# A nanobody against a helical face of an Aeromonas KilA-N protein

The surface covered by the nanobody was a short, mostly helical stretch of a KilA-N domain-containing protein from Aeromonas, where acidic side chains lay among leucines and small polar residues. All structures and binding effects described here were computed, and none was measured.

Target sequence: MKIKFNNKNYTIRQNEDGLYSLTDIERAWLAEGGTGGQLRHWKDTPEVHDMLLSSEIRMISSRGRNGETWGCADAVIEYASYCSKEFRRAVRKAFIELTKGNTYNAAAIAESVAVSPAPGVRIVVA

Starting nanobody: QVQLQESGGGLVQAGGSLTLSCAVSGLTSSVDGMGWFRQAPGKEREFVAAIGVVNDYTYYTDSVKGRFTISRDNAKNTVFLQMNSLKPEDTAVYYCAARVAGRKYSVSSGKGYAYWGQGTQVTVSS

Modelled complex:
């Protein structure tokens, strides 16, 4: 998936399970000079814990200094909303464009399958 | 009808461990989580920990993180609270509670929990 923000395009990876990289979303936010909206802080908010417990969103993280967080489309929208209204709008527009282009989505899936499998990561919740 | 029965409370020395159990019967699809709350004498009831019924996602109040572990046994319809490194401040009546989907309260709010056990006393001596 590609998001357009401030006339720049940012590629957001999708893993084998169809989850999107929240780590890439944070990277795009920071590259545009975004303040606040740290992914680790958002993950610790009561709203995220409530949504995870109720299965309203699905999210997985790998451990370590190079750990990544992957989430469903709803998790991506919630995190982008935490960052800013403008960033949420840009991310939501990217999802709308993706659903309009069924051939685009099919081509992206076929290309990712041919290149590499998604990382095998799991949520480890303490 | 959902019924909850706590057990495993008692007197323990500071630094000790105790396991609470909550037997659950009549669980319905409207229940999306299970929680432990506690009430010390003269204090308001406070949230301790919660676990998702569908996904086993866990959430803890800050004062018990790293010391307490909530879990459940699907085969026995039982929810557990393993309490380690107990402190006198942990002295309270502990309540098991069942969270109902669609109430739109935080996981830590008692208002989202429709069913409550009778409570079990935990006393931690110094």
């Amino acid at each position: 998936m590609k998001i357009k923000f401030n006339n720049k395009n940012y590629t957001i990876r999708q893993n084998e399970d169809g989850l999107y990289s929240l780590t890439d979303i944070e990277r795009a936010w920071l590259a545009e000079g975004g303040t606040g909206g740290q992914l680790r802080h958002w993950k610790d908010t009561p709203e995220v814990h409530d949504m995870l417990l109720s299965s309203e969103i699905r999210m997985i993280s790998s451990r370590g200094r190079n750990g990544e967080t992957w989430g469903c489309a709803d998790a991506v929208i919630e995190y982008a909303s935490y960052c800013s209204k403008e960033f949420r709008r840009a991310v939501r527009k990217a999802f709308i464009e993706l659903t309009k282009g069924n051939t685009y989505n099919a081509a992206a899936i076929a290309e990712s399958v041919a290149v590499s499998p998604a990382p095998g990561v799991r949520i480890v919740v303490a | 009808q959902v019924q909850l029965q706590e057990s495993g409370g008692g007197l323990v020395q500071a630094g000790g461990s105790l396991t609470l159990s909550c037997a659950v019967s009549g669980l319905t699809s409207s229940v999306d989580g299970m929680g432990w709350f506690r009430q010390a004498p003269g204090k308001e009831r406070e949230f301790v920990a919660a676990i998702g019924v569908v996904n086993d996602y866990t959430y803890y109040t800050d004062s018990v993180k790293g010391r307490f572990t909530i879990s459940r046994d699907n085969a026995k319809n039982t929810v557990f609270l393993q309490m380690n490194s107990l402190k006198p401040e942990d002295t309270a009546v502990y309540y098991c509670a069942a969270r109902v989907a669609g109430r739109k309260y935080s996981v830590s709010s008692g208002k989202g929990y429709a069913y409550w056990g009778q409570g079990t006393q935990v006393t931690v001596s110094s």

Residues are numbered sequentially along each chain, not by an antibody scheme. Every swap was in the nanobody, and each step was compared with the parent, the best design up to that point. The starting nanobody had no reliably modelled position on the target.

## The binding loops and the helix

Step 1, Val54Lys + Ser106Tyr, was predicted to be helpful and became the parent. A defined complex emerged, with Tyr106 in CDR3 lying against target Pro46 and Glu47 and hydrogen bonding to the latter. Lys54 in CDR2 only grazed target Ser55. A tyrosine ring covers a proline far better than serine can, although neither swap was tested alone.

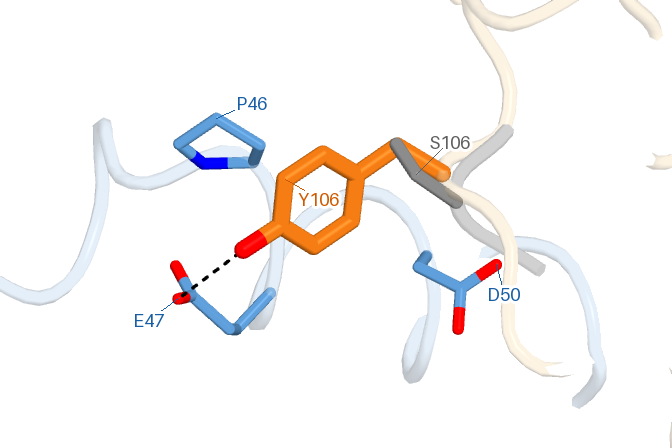
Ser106Tyr beside target Pro46, Glu47 and Asp50, with the old side chain gray, the new one orange and target residues blue. Throughout, dashed lines are the polar contacts of just the one model drawn; the description keeps to bonds found in a majority of the models.

In step 2, Gly33Ile + Gly52Val + Arg99His ranked far lower, and the model could no longer place the nanobody reliably. Both glycines had skimmed target Leu53, perhaps leaving no room for branched side chains. Arg99 had formed a salt bridge with target Asp50, which a shorter, mostly neutral histidine would struggle to keep.

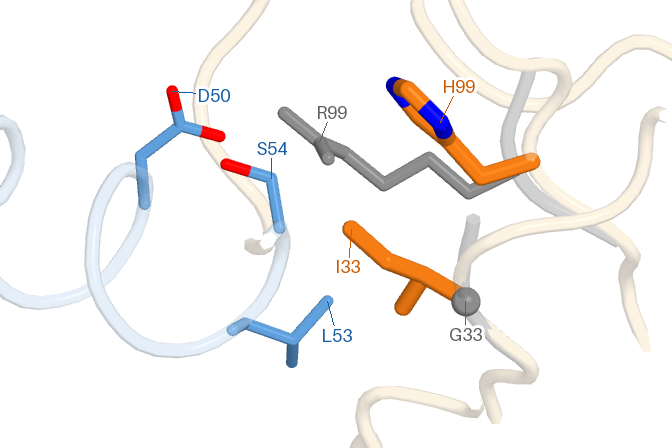
Arg99His and Gly33Ile, overlaid on the parent's pose, near target Asp50, Leu53 and Ser54.

## CDR2 and the patch around target His49 and Leu53

Met34Leu + Tyr57Phe, in step 3, was predicted to be harmful. Tyr57 had hydrogen bonded to target His49 while resting on Leu52 and Leu53, whereas Met34 in CDR1 had no consistent contact. The binding mode became uncertain, possibly because phenylalanine kept the ring's bulk without its hydrogen bond, or because the methionine had supported the fold.

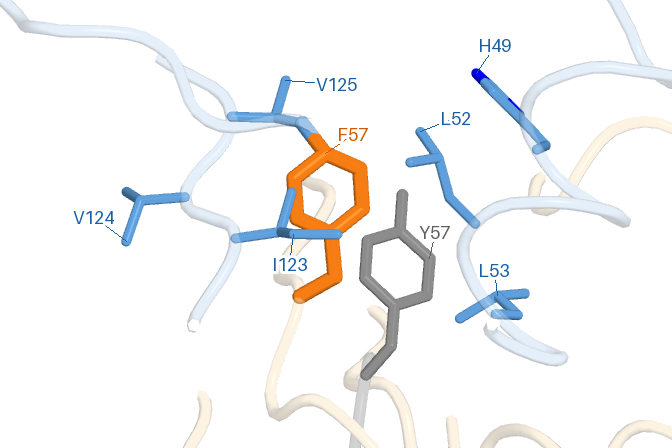
Tyr57Phe with target His49, Leu52 and Leu53.

Step 4 introduced Gly52Met + Tyr59Arg + Arg99Lys and ranked far lower, with no dependable complex. Binder position 52 again gained bulk beside target Leu53, and the Tyr59 ring that had leaned on target His49 was gone. Lysine preserved the charge at position 99, but lacks arginine's forked grip on a carboxylate.

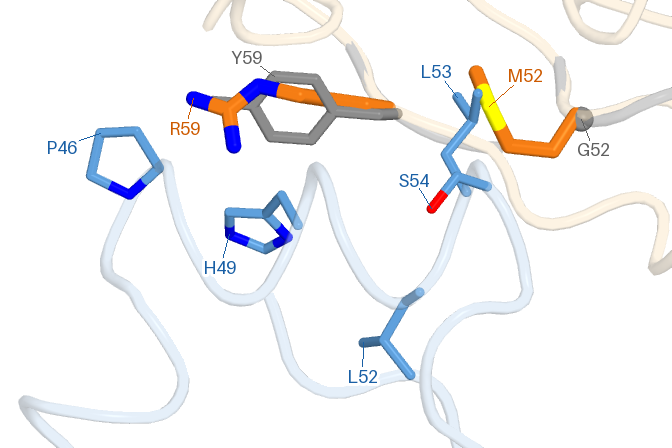
Tyr59Arg and Gly52Met, overlaid on the parent's pose, near target His49, Leu52 and Leu53.

The pair in step 5, Asp32Ser + Arg99Tyr, ranked lower and left the docking unresolved. Asp32 in CDR1 had only brushed target Leu53 and Ser54, so removing the charge that paired with target Asp50 seemed the likelier cause.

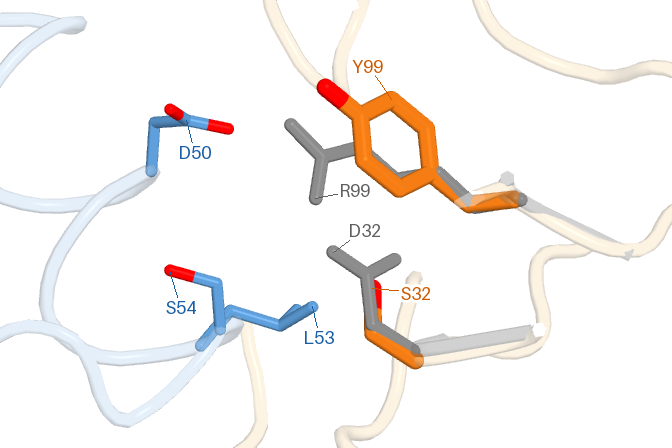
Arg99Tyr and Asp32Ser, overlaid on the parent's pose, near target Asp50, Leu53 and Ser54.

Step 6, Asn55His + Tyr57Asp + Tyr59Ser, was predicted to be very harmful. Asn55 had hydrogen bonded to target Ser55 and the backbone of Leu52, while the tyrosines had covered target His49 and the leucines. Replacing that amide and both rings removed most of CDR2's contact chemistry, and no clear pose remained.

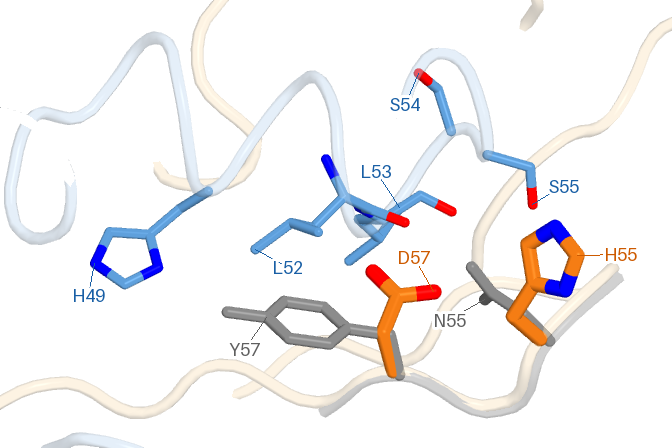
Tyr57Asp and Asn55His, overlaid on the parent's pose, near target His49, Leu52, Leu53 and Ser55.

Asp32Tyr + Tyr57Ser ranked far lower in step 7, again without a settled placement. Serine offered a hydroxyl but little surface for target Leu52 and Leu53, and a ring at binder position 32 may have crowded a previously light contact.

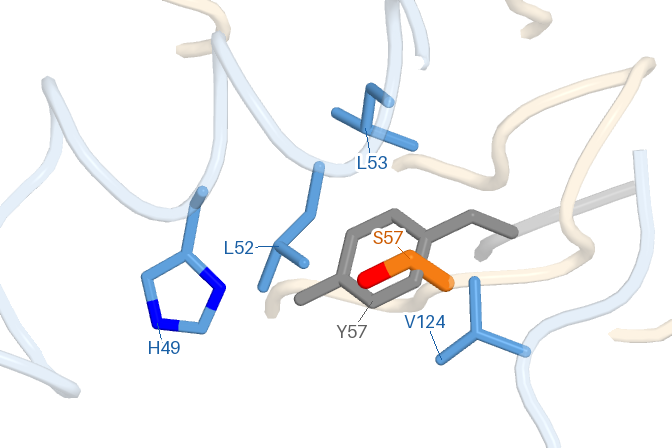
Tyr57Ser with target His49, Leu52 and Leu53.

For Gly33Ala + Asn55His + Tyr57Trp, step 8, the predicted harm was large and the pose indeterminate. Tryptophan had ample surface for the target leucines, but all three side chains grew, and histidine may not have reproduced the hydrogen bonds of Asn55.

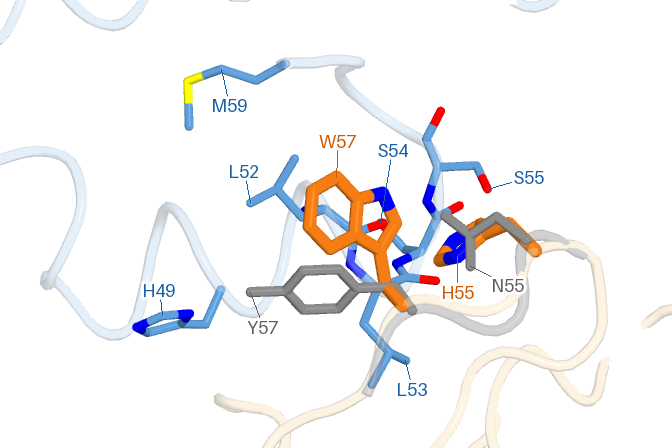
Tyr57Trp and Asn55His, overlaid on the parent's pose, near target His49, Leu52, Leu53 and Ser55.

Step 9 combined Asn55Arg + Tyr57Thr and ranked far lower, yielding no trustworthy complex. Arginine was probably too long for the close hydrogen bonds to target Leu52 and Ser55, while threonine offered the leucines little nonpolar surface.

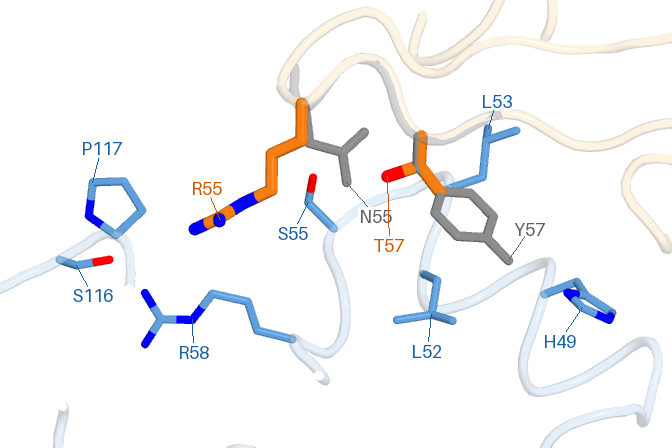
Asn55Arg and Tyr57Thr, overlaid on the parent's pose, near target Leu52, Leu53 and Ser55.

Tyr57Asn + Val107Ala, step 10, was also predicted to be strongly harmful. Val107 in CDR3 had sat against target Asp50 and Leu53. Both swaps therefore took nonpolar surface away from Leu53, a plausible reason that the pose lost definition.

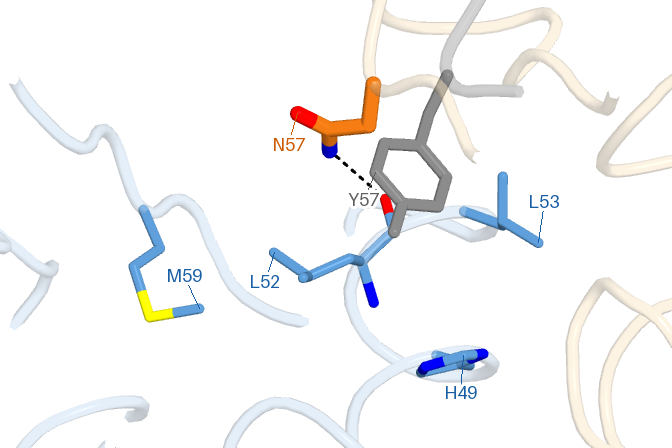
Tyr57Asn with target His49, Leu52 and Leu53.

## CDR3 along the helix

In step 11, Tyr59Ser + Tyr106Gly ranked lower, and the nanobody's position became uncertain. The swaps removed one ring from target His49 and another from Pro46 and Glu47, and neither small replacement could be expected to fill the space. The design from step 1 remained the parent.

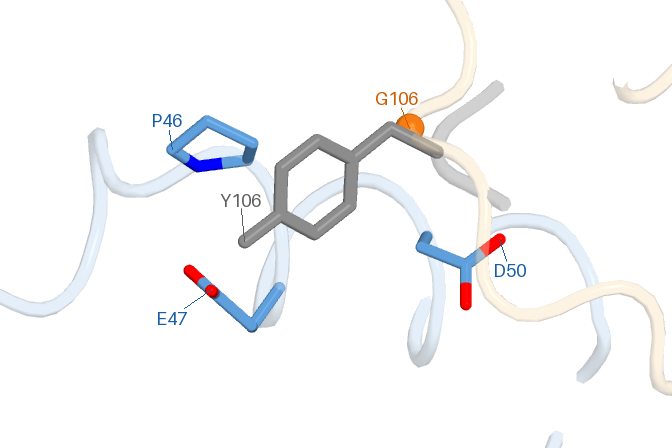
Tyr106Gly with target Pro46, Glu47 and Asp50.

Step 12, Asp32Asn + Tyr105Leu + Val107Pro, ranked higher and became the parent. The nanobody shifted on the helix. Asn32 now rested on target Ser54, and Pro107 lay against target His49 and Leu53, where valine had met Asp50 and Leu53. Position 105 stayed marginal, trading a light touch on target Asp50 for one on Pro46.

Unchanged residues found new partners too. Arg99 gained packing on target Leu53, while Tyr106 stopped packing on target Glu47, settled against Thr45 and hydrogen bonded to the Asp44 backbone. Removing a negative charge near an acidic surface may have helped, as may proline's stiffening of the loop, but their shares could not be separated.

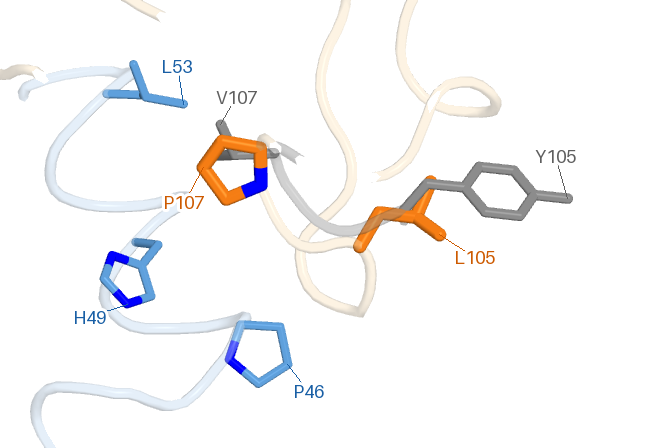
Val107Pro and Tyr105Leu, with the old binder overlaid on the new pose, near target Pro46, His49 and Leu53.

Tyr57Ile + Gly102Asn, in step 13, was predicted to be very helpful and was carried forward as the parent. Ile57 kept the contact with target Leu52 but gave up tyrosine's contacts with His49 and Leu53. The backbone of Asn102 hydrogen bonded to target Asp50, which glycine had only grazed. Asn32 also gained hydrogen bonds to target Asp50 and Ser54, and packing on Leu53.

Tyrosine was thus dispensable at position 57 in this setting. Isoleucine, compact and nonpolar, may have suited target Leu52 better than the polar or aromatic replacements had, although those were tried in another parent and with other swaps.

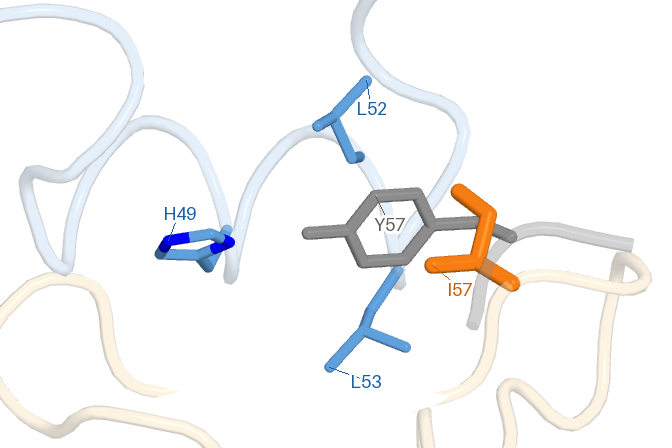
Tyr57Ile with target His49, Leu52 and Leu53.

Step 14, Arg103Gly + Leu105Met, ranked far lower. Arg103 had stretched across target Glu47, Asp50 and Met51, with a backbone-to-backbone hydrogen bond to Glu47 and a salt bridge to Glu56. Glycine managed only a backbone hydrogen bond to Asp50, and Asn32 lost the contacts gained in step 13. Since Met105 remained peripheral, the missing arginine was the more probable cause.

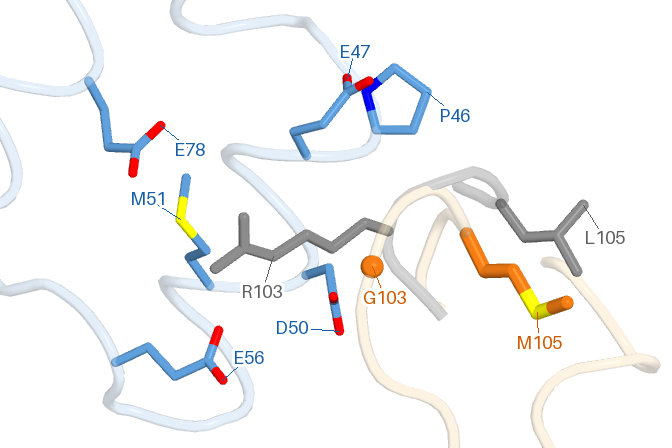
Arg103Gly and Leu105Met with target Pro46, Glu47, Asp50, Met51 and Glu56.

## CDR1 and the two ends of the site

Asn32Gln + Lys54Asp + Tyr106Ser was predicted to do great harm in step 15, and no reliable pose survived. Glutamine lengthened the amide that had linked target Asp50 and Ser54. Aspartate reversed the charge of Lys54, which had rested on target Ser54. Serine removed the Tyr106 ring from target Asp44, Thr45, Pro46 and His49.

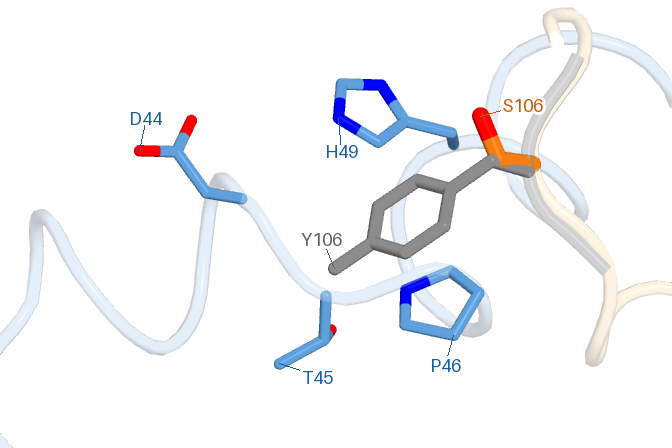
Tyr106Ser, overlaid on the parent's pose, near target Asp44, Thr45, Pro46 and His49.

Step 16, Asn32Met + Leu105Ser, ranked far lower. Met32 still lay on target Ser54, but lacked asparagine's hydrogen bonds and its contact with Leu53. Ser105 only skimmed target Pro46 and Asp50. Elsewhere, Lys54 left target Ser54 and Arg103 lost its hold on target Glu47, suggesting that these contacts depended on one another.

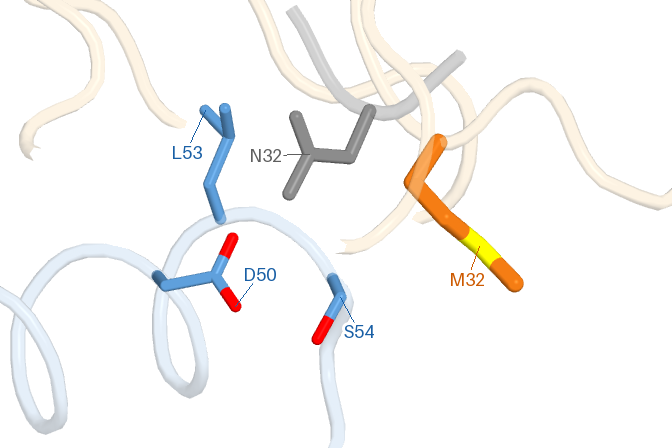
Asn32Met with target Asp50, Leu53 and Ser54.

With Asn32Arg + Tyr106Ser, step 17 ranked far lower and gave no dependable placement. Arginine's charge might have suited target Asp50, but its length probably fitted poorly where asparagine had sat. The ring over target Pro46 was lost at the same time.

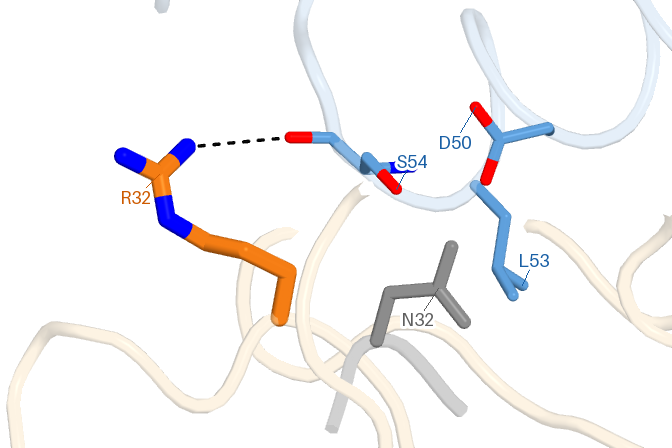
Asn32Arg, overlaid on the parent's pose, near target Asp50, Leu53 and Ser54.

## What the target wanted from a binder

The best design was that of step 13, carrying Asp32Asn + Val54Lys + Tyr57Ile + Gly102Asn + Tyr105Leu + Ser106Tyr + Val107Pro. It ranked far higher than the start, and its interface was predicted with confidence.

Final nanobody: QVQLQESGGGLVQAGGSLTLSCAVSGLTSSVNGMGWFRQAPGKEREFVAAIGVKNDITYYTDSVKGRFTISRDNAKNTVFLQMNSLKPEDTAVYYCAARVANRKLYPSSGKGYAYWGQGTQVTVSS

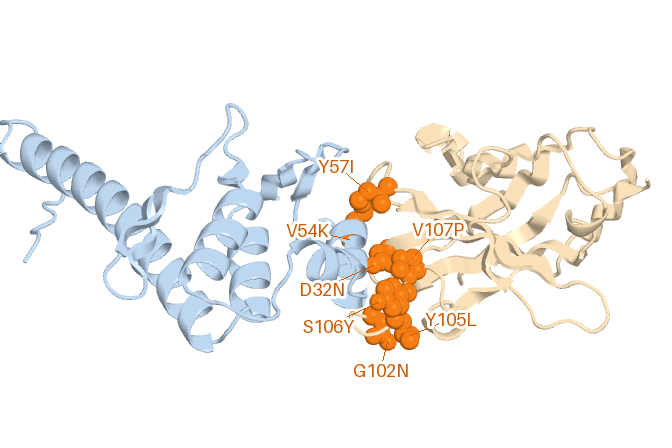
The final complex, with the target pale blue, the nanobody pale orange and the side chains that differ from the start as orange spheres.

Because swaps always came in groups, each preference was an inference. The predictions favored surrounding target Asp50 with the binder's Arg99, the amide of Asn32 and the backbone of Asn102, with the long, positive Arg103 reaching target Glu56. They favored close packing along the helix: Tyr106 over target Pro46, Tyr59 and Pro107 against His49 and Leu53, and Ile57 on Leu52. At the far end, the binder's short Asn55 bonded to target Ser55 and the leucine backbones, while Lys54 rested on target Ser54. Binder position 105 contributed little direct contact.

The predictions disfavored designs that enlarged binder Gly33 or Gly52, replaced either interface arginine, or removed the rings at 59 and 106. They also weighed against small polar residues at binder position 57, and against anything longer than asparagine at positions 32 and 55.